# Shaping a minibinder for a mechanosensitive channel

Our target is the small-conductance mechanosensitive channel from Algoriphagus, possibly just one domain of it.

Target sequence: MDILKTALLEMCRKNKKAFFYPEDILKIMFPEDWDQFLPELKSLLEELLQEGEIVLKSKDPKIQFSELSNYSFKIKCNTKP

Starting binder: SPEEEEDMRVVREIIDELIPGLSPETKEKILDVKERGFASEPDREEVERYAEELAEIFEEARGQLPPGMSLPELAGLFRFLLALMFLPNN

The two are predicted to dock like this:
């Protein structure tokens, strides 16, 4: 089991029907160094998005997923209880 | 509370899946830190002390960790699990 995926699934369990900022997970885990883990987070989110496990919410539909660190994307989990 | 019971069960499952070679004594130390966090409403300084205690537990247990597992990432995960009790429920 991937450490970052484990953290994401726990956030999903606590926020079953709510949108949240995925980078908040990294900020809590690594308060001083969180941005160095953004590539790993983006890879995980791409996988989950492709599998239909999450949905995105963005204010500007033209903002690409690859620019996660430059804007606020929220996600919501499509996990079953 | 049912929510606290679920959280502790999840922490036990995470330990067993990620660190199956962890000694029972070390596992209980980790669970004790998490349980004490639920038993009180700690302020920010107390949360940081709990996080430091967890980091020390993992450092002492380095030889029990899977090959290639990152101590900083593991400590970060458990810091995150401890902090979840302070996140707003939505």
């Amino acid at each position: 089991m991937d450490i970052l995926k484990t953290a994401l699934l726990e956030m999903c369990r606590k926020n079953k029907k709510a949108f949240f900022y995925p980078e908040d997970i990294l900020k809590i885990m690594f308060p001083e160094d969180w941005d160095q883990f953004l590539p790993e987070l983006k890879s995980l989110l791409e996988e989950l998005l492709q599998e239909g496990e999450i949905v995105l919410k963005s204010k500007d539909p033209k903002i690409q997923f690859s620019e996660l660190s430059n804007y606020s994307f929220k996600i919501k989990c499509n996990t079953k209880p | 509370s049912p929510e606290e019971e679920e959280d502790m069960r999840v922490v036990r499952e995470i330990i067993d899946e990620l660190i199956p070679g962890l000694s029972p004594e070390t596992k209980e130390k980790i669970l004790d830190v998490k349980e004490r966090g639920f038993a009180s409403e700690p302020d920010r300084e107390e949360v940081e002390r709990y996080a430091e205690e967890l980091a020390e537990i993992f450092e002492e247990a380095r030889g029990q960790l899977p090959p290639g597992m990152s101590l900083p990432e593991l400590a970060g995960l458990f810091r995150f699990l401890l902090a979840l009790m302070f996140l707003p429920n939505n």

Every structure and binding effect we discuss is predicted by computation, and none is measured.

## The binder's first and fourth helices

With V10F, the binder's predicted hold on the target loosens sharply. Val10, in the binder's first helix, rests against target Glu10 and Arg13. With phenylalanine there, no reliable bound structure emerges, perhaps because the ring is too bulky. The starting design remains the parent, the best so far on which we build.

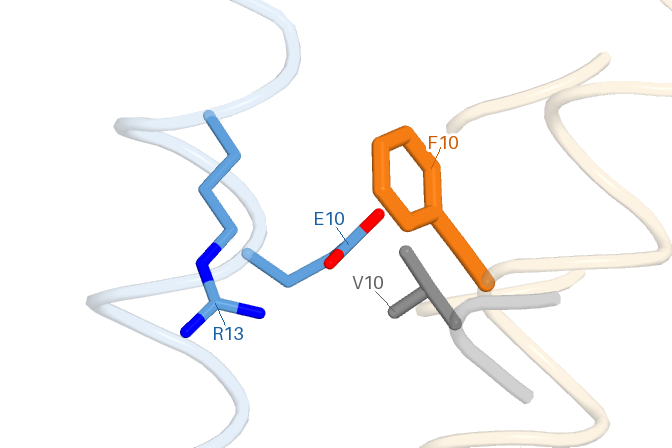
V10F beside target Glu10 and Arg13, with the old side chain gray, the new one orange and target residues blue. Each close-up shows one of several predicted models, with close polar atoms joined by dashes; the discussion ignores those that don't recur across predictions.

The next candidate carries L77I+F80L, and the predicted verdict is strongly destabilizing for binding. In the fourth helix, binder Leu77 covers target Ile3, Thr6 and Ala7, while binder Phe80 fills a greasy patch of target Ala7, Met11, Ile25, Ile28 and Met29. Both replacements stay hydrophobic, yet the pose becomes uncertain, suggesting that shape matters too.

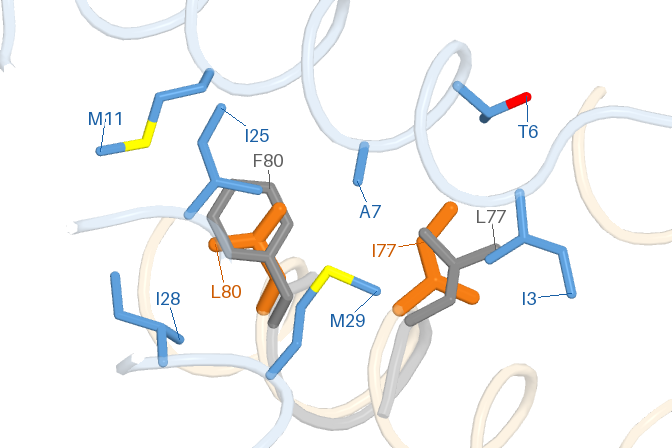
L77I+F80L with target Ile3, Ala7, Met11 and Ile28.

Applied to the parent, V10A+L18F+F80W+A83T is predicted to disfavor binding heavily. It shrinks binder Val10, enlarges binder Leu18 by target Met1, and enlarges binder Phe80. It also puts a hydroxyl where binder Ala83 grazes target Ile28. Crowding is plausible, but without a dependable pose we cannot assign blame.

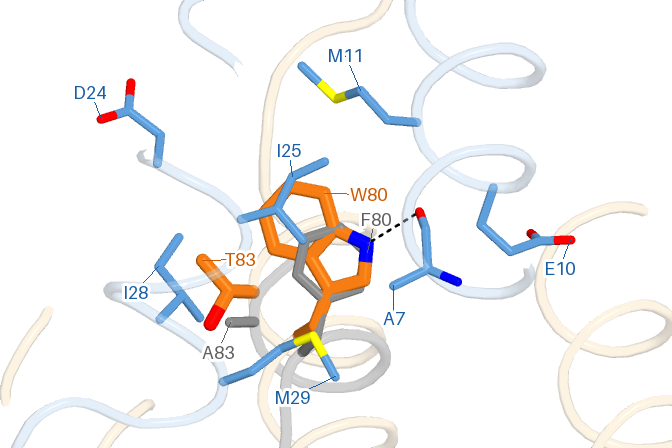
F80W+A83T with target Met11, Ile25, Ile28 and Met29.

With L18F+L74F, the modelled hold loosens. Binder Phe18 trades target Met1 for Asp2, Ile3 and Thr6, but binder Phe74 loses the leucine's contact with target Ile3. Binder Glu73 also leaves target Phe30 and Phe37. The gains, including a backbone hydrogen bond from binder Leu84 to target Lys14, apparently do not compensate.

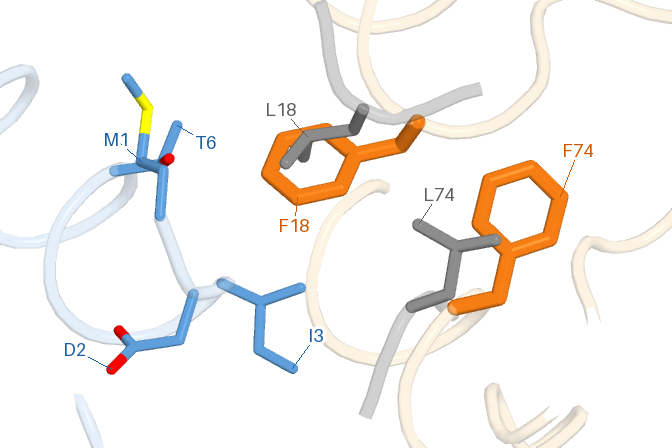
L18F+L74F with target Met1, Asp2, Ile3 and Thr6.

For I14L+P88I, the computed verdict is severely destabilizing. Binder Ile14 sits against target Thr6 and Glu10, and binder Pro88, in the tail, brushes target Asn15. Moving a side-chain branch could spoil the fit, and removing proline frees the backbone. Either might explain why no clear pose appears.

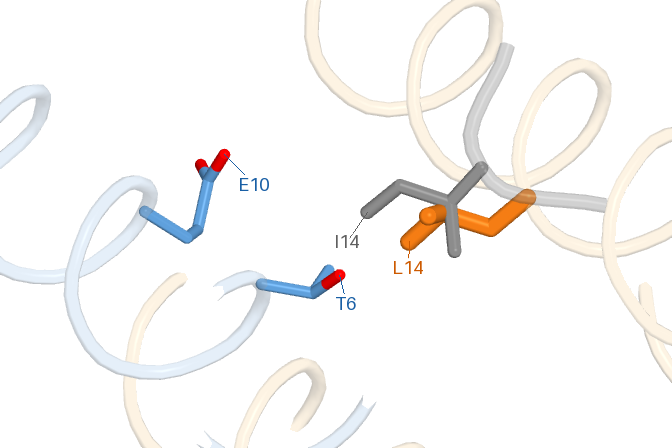
I14L beside target Thr6 and Glu10.

Applied alone, F80Q is expected to disfavor binding strongly, and the complex cannot be placed with confidence. A polar amide now replaces the ring that lay among target Met11, Ile25, Ile28 and Met29. Presumably it would give up water there and find few hydrogen-bond partners in return.

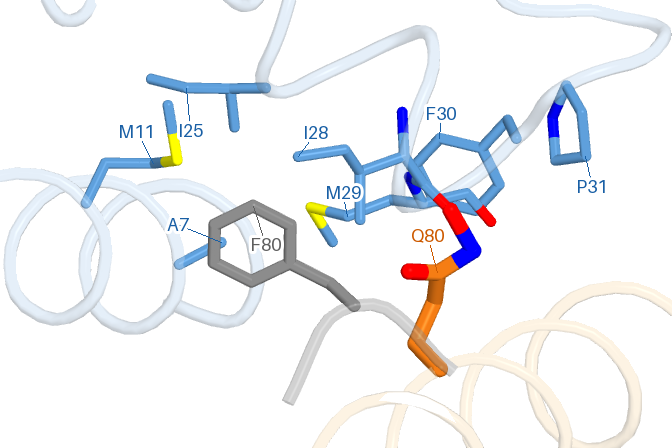
F80Q with target Met11, Ile25, Ile28 and Met29.

## The tail and the hydrophobic face

With F86Q+L87M, the predicted hold tightens. Binder position 86 makes no lasting target contact with either residue. In the tail, binder Leu87 lies against target Met11 and Ile28, whereas Met87 makes a backbone hydrogen bond to target Lys14. The tail may settle better, though we cannot separate the two replacements. This candidate becomes the parent.

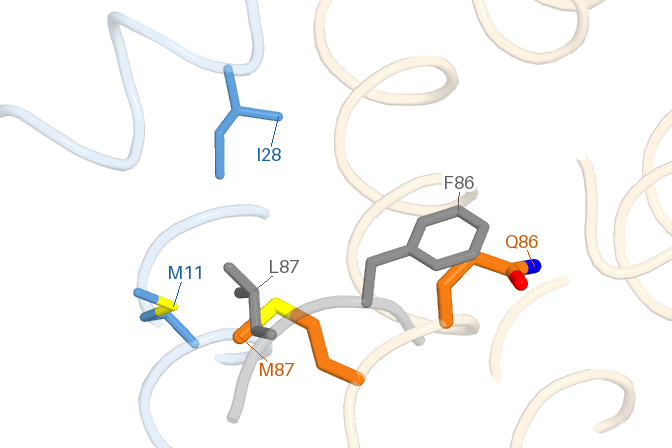
F86Q+L87M with target Met11 and Ile28.

Now take D32N+E73F+L74F+N90D, whose predicted verdict is strongly destabilizing. Binder position 32 stays away from the target. Binder Phe73 keeps the glutamate's contacts with target Ile3, Phe30 and Phe37 and removes a like charge near target Glu40, which sounds helpful. However, binder Phe74 only skims target Ile3, and binder Asp90 loses the asparagine's hydrogen bond to target Asn15. These modest losses do not fully explain so large a drop.

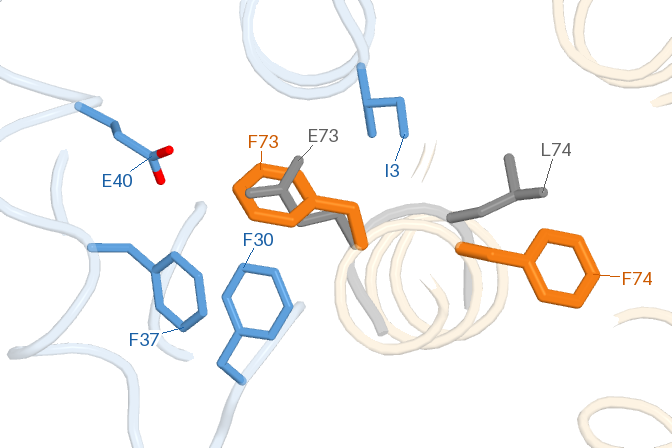
E73F+L74F with target Ile3, Phe30, Phe37 and Glu40.

Applied to the parent, E6Y+R79M greatly disfavors binding in the prediction. Binder Glu6 forms a salt bridge with target Arg13, which tyrosine reduces to simple packing. Binder Arg79 hydrogen-bonds to the backbone of target Ile28 and lies along Met29 and Pro31, while methionine holds none of these. Losing both polar anchors is a likely cause.

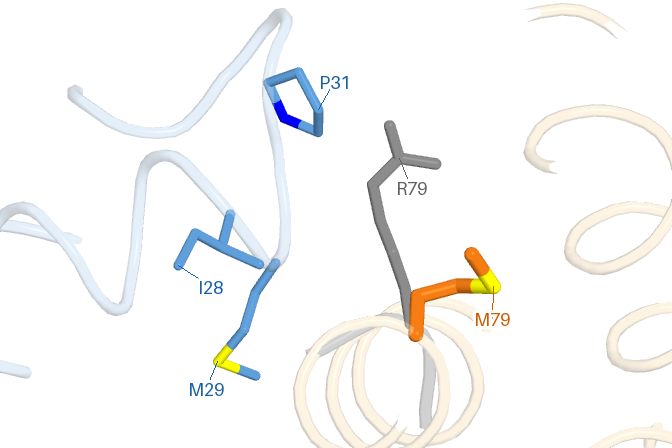
R79M with target Ile28, Met29 and Pro31.

With E73I+F80D, the computed hold weakens drastically, leaving no trustworthy pose. Isoleucine removes the binder's charge near target Glu40, but aspartate brings a charge to the greasy patch around target Met11 and Ile28. Burying a carboxylate is costly, so I suspect that replacement, in keeping with F80Q.

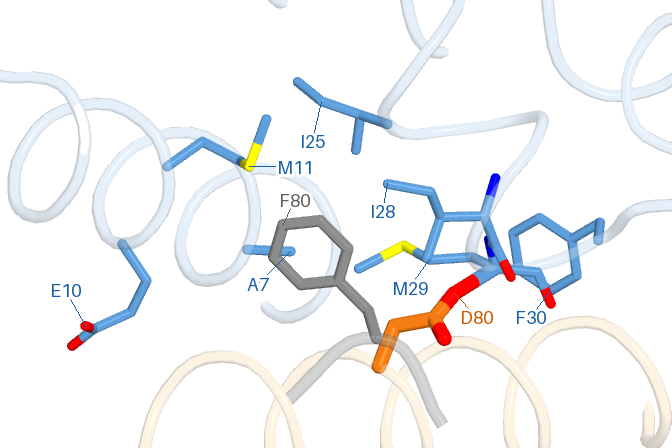
F80D with target Met11, Ile25, Ile28 and Met29.

The candidate E6D+L74A+P88I+N90M gets a predicted verdict of strongly destabilizing. It shortens the binder's acid facing target Arg13 and its leucine facing target Ile3. In the tail, it removes the proline and the amide that bonds to target Asn15. The pose is unresolved, so any of these could contribute.

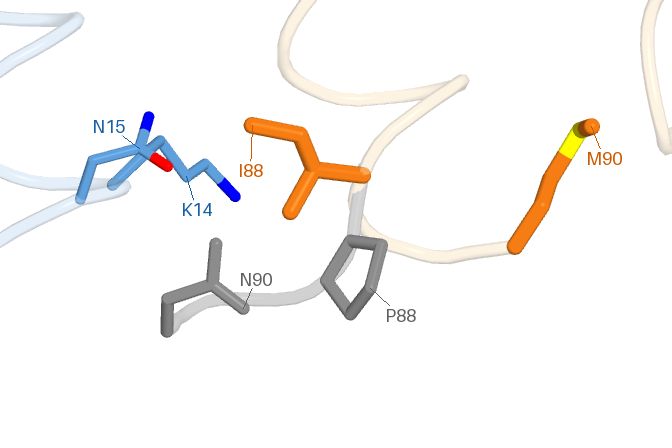
P88I+N90M laid onto the parent's pose, beside target Lys14 and Asn15.

Applied to the parent, E73Q+L77I is predicted to disfavor binding severely, again without a credible pose. Glutamine keeps roughly the shape of binder Glu73 while dropping its charge. Isoleucine branches closer to the backbone than leucine and may fit poorly over target Ile3, Thr6 and Ala7. Both candidates containing L77I have fared badly, but neither isolates it.

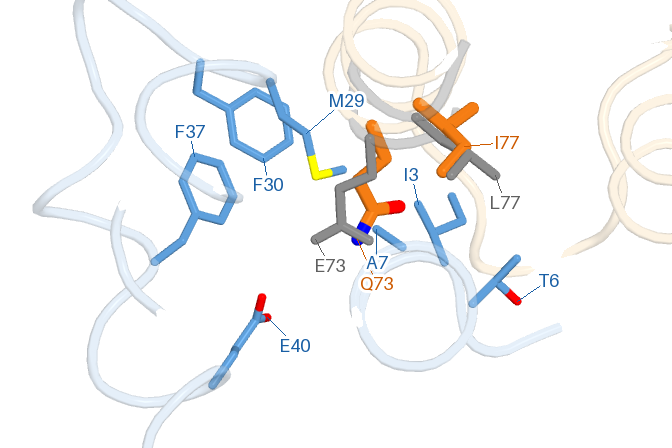
E73Q+L77I with target Ile3, Thr6, Ala7, Phe30 and Phe37.

With L74Q+L84Q, the modelled hold loosens greatly and the placement becomes unreliable. Binder Leu74 touches target Ile3, and binder Leu84 nestles among target Glu10, Met11 and Lys14. Even charged side chains have hydrocarbon stems, which leucine probably covers better than glutamine does.

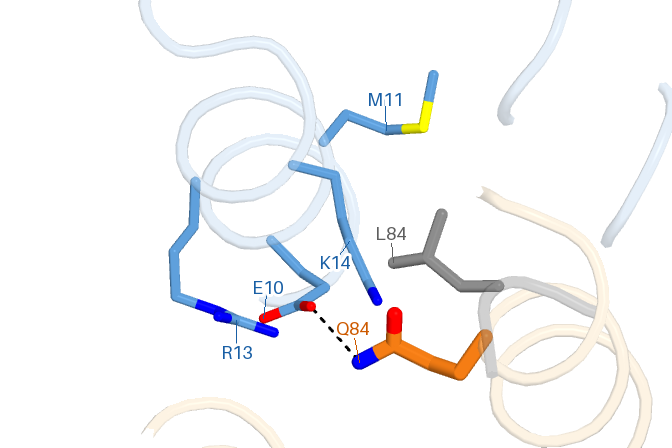
L84Q with target Glu10, Met11, Arg13 and Lys14.

## Around target Lys14 and the neighboring helix surfaces

For E17D+P88I, the predicted verdict is destabilizing. Shortening binder Glu17 ends its contact with target Met1. Binder Ile88 presses on target Lys14 more than proline does, and binder Met87 gains target Ile28. But binder Met87, Asn89 and Asn90 all lose their hydrogen bonds to that lysine, which looks like a poor exchange.

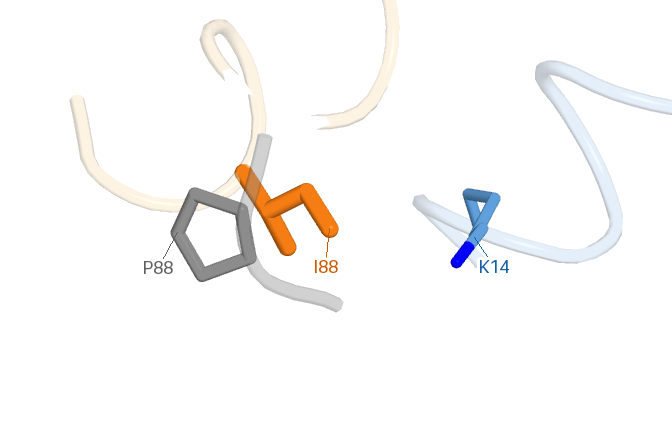
P88I beside target Lys14.

Applied to the parent, L18F+P72W+R79V+F80L is expected to disfavor binding heavily. It puts large rings by target Met1 and Phe30, removes the binder arginine that bonds to target Ile28, and reshapes binder position 80. No convincing pose remains to tell us which matters most.

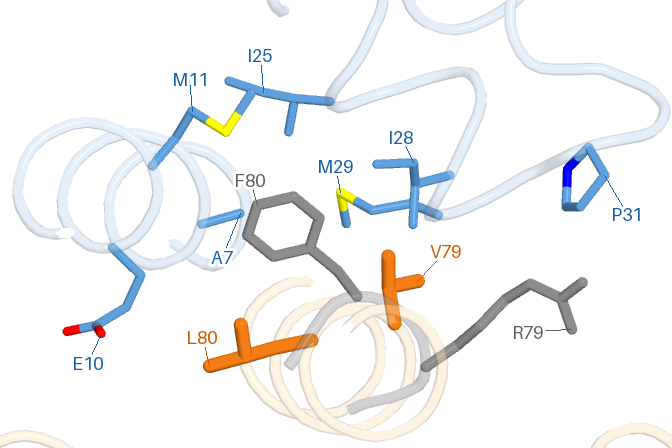
R79V+F80L laid onto the parent's pose, with target Met11, Ile28, Met29 and Pro31.

With V10A+E17D+P72S+L74Q, the predicted hold loosens. Binder Ala10 meets target Arg13, binder Asp17 hydrogen-bonds to target Thr6, and binder Ser72 grazes target Phe30 and Phe37. Meanwhile binder Gln74 lets go of target Ile3, and binder Glu73 loses target Ile3, Phe30 and Phe37. Losing the grip at this end of the fourth helix probably outweighs the gains.

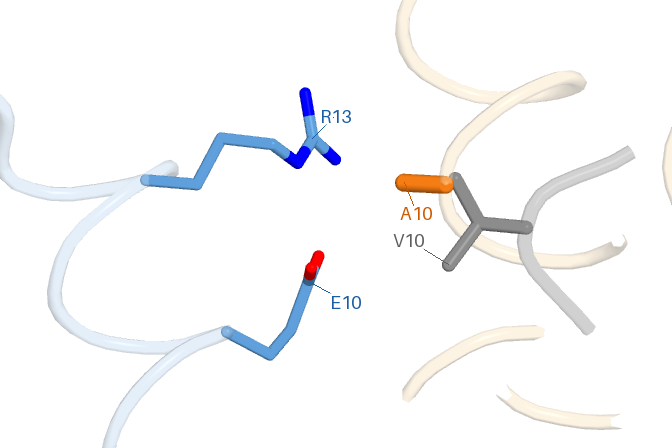
V10A beside target Glu10 and Arg13.

Next comes M85A, and the computed verdict is stabilizing for binding. Binder Met85 has no persistent target contact, and alanine only brushes target Lys14. Next door, binder Leu84 gains a backbone hydrogen bond to that lysine, while binder Asp7 loses its salt bridge to it. The smaller side chain may let the helix end seat better. We carry this candidate forward as the parent.

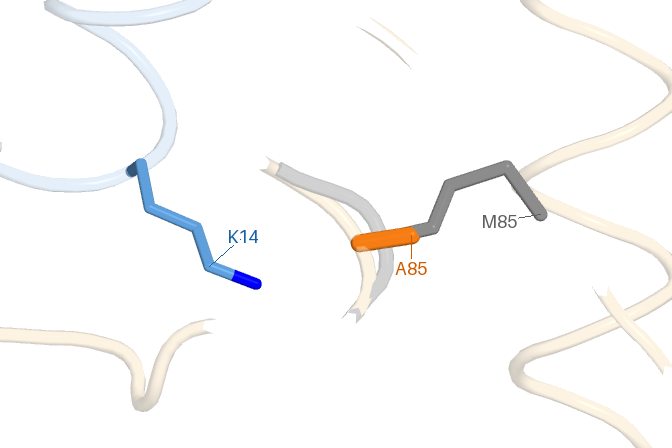
M85A beside target Lys14.

Applied to this parent, N89D is predicted to be about neutral for binding. Binder Asn89 hydrogen-bonds to target Lys14, and aspartate makes a salt bridge instead. At an exposed tail, water competes for both charges, which may explain the even trade. We keep asparagine.

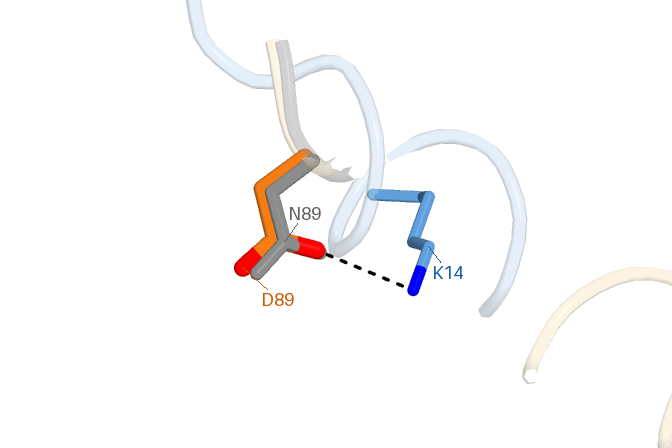
N89D beside target Lys14.

With V10I+E17R+F80A+A83V, the predicted hold tightens. Binder Ile10 leans on target Arg13, which valine only grazed, and binder Arg17 gains a hydrogen bond to target Thr6. Binder Ala80 gives up most of the ring's packing, while binder Val83 now sits firmly against target Ile28. So the ring is dispensable in this setting, perhaps because valine takes over part of its job. The credit belongs to the set, and we keep it.

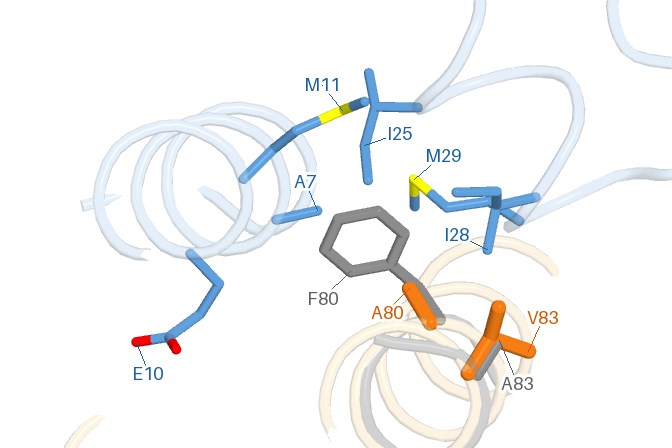
F80A+A83V with target Met11, Ile25, Ile28 and Met29.

## What this target wants

The best design overall carries V10I+E17R+F80A+A83V+M85A+F86Q+L87M. It has a confidently modelled interface and is predicted to bind far better than the start.

Final binder: SPEEEEDMRIVREIIDRLIPGLSPETKEKILDVKERGFASEPDREEVERYAEELAEIFEEARGQLPPGMSLPELAGLFRALLVLAQMPNN

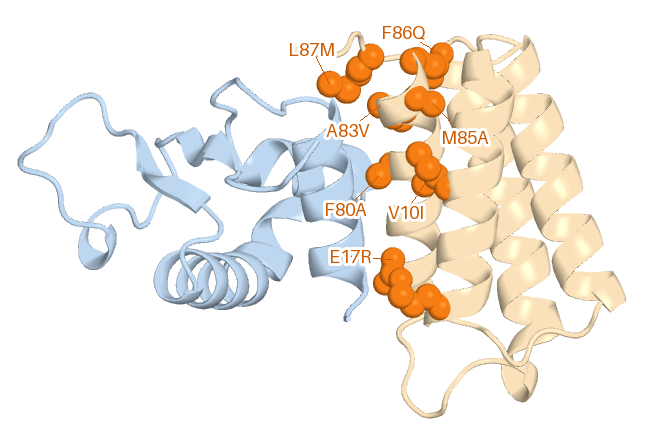
The whole final complex, with the target pale blue, the binder pale orange and side chains that differ from the start as orange spheres.

The predictions favor aliphatic side chains along the target's first helix. Binder Ile10 meets target Arg13, binder Ile14 and Leu18 meet target Thr6, and binder Met69 meets target Ile3. Binder Leu77, Leu81 and Leu84 cover the stretch from target Ile3 to Lys14. Over target Ile28, they favor binder Val83 with a small Ala80, though these are only tested together and alongside other replacements.

Around that core, they favor long polar side chains: binder Arg17 bonding to target Thr6, binder Arg79 along target Met29 and Pro31, and binder Glu73 against target Phe30 and Phe37. That glutamate stays despite nearby target Glu40, since no candidate replacing it comes out ahead. The predictions also favor alanine at binder position 85 and a tail that hydrogen-bonds to target Lys14, Asn15 and Lys16, largely through the backbone.

They most clearly disfavor phenylalanine at binder position 10 and glutamine at position 80. With less certainty, because these replacements come in groups, they argue against a charge at binder position 80, isoleucine at 77 or 88, and replacing Leu74, Arg79 or Leu84.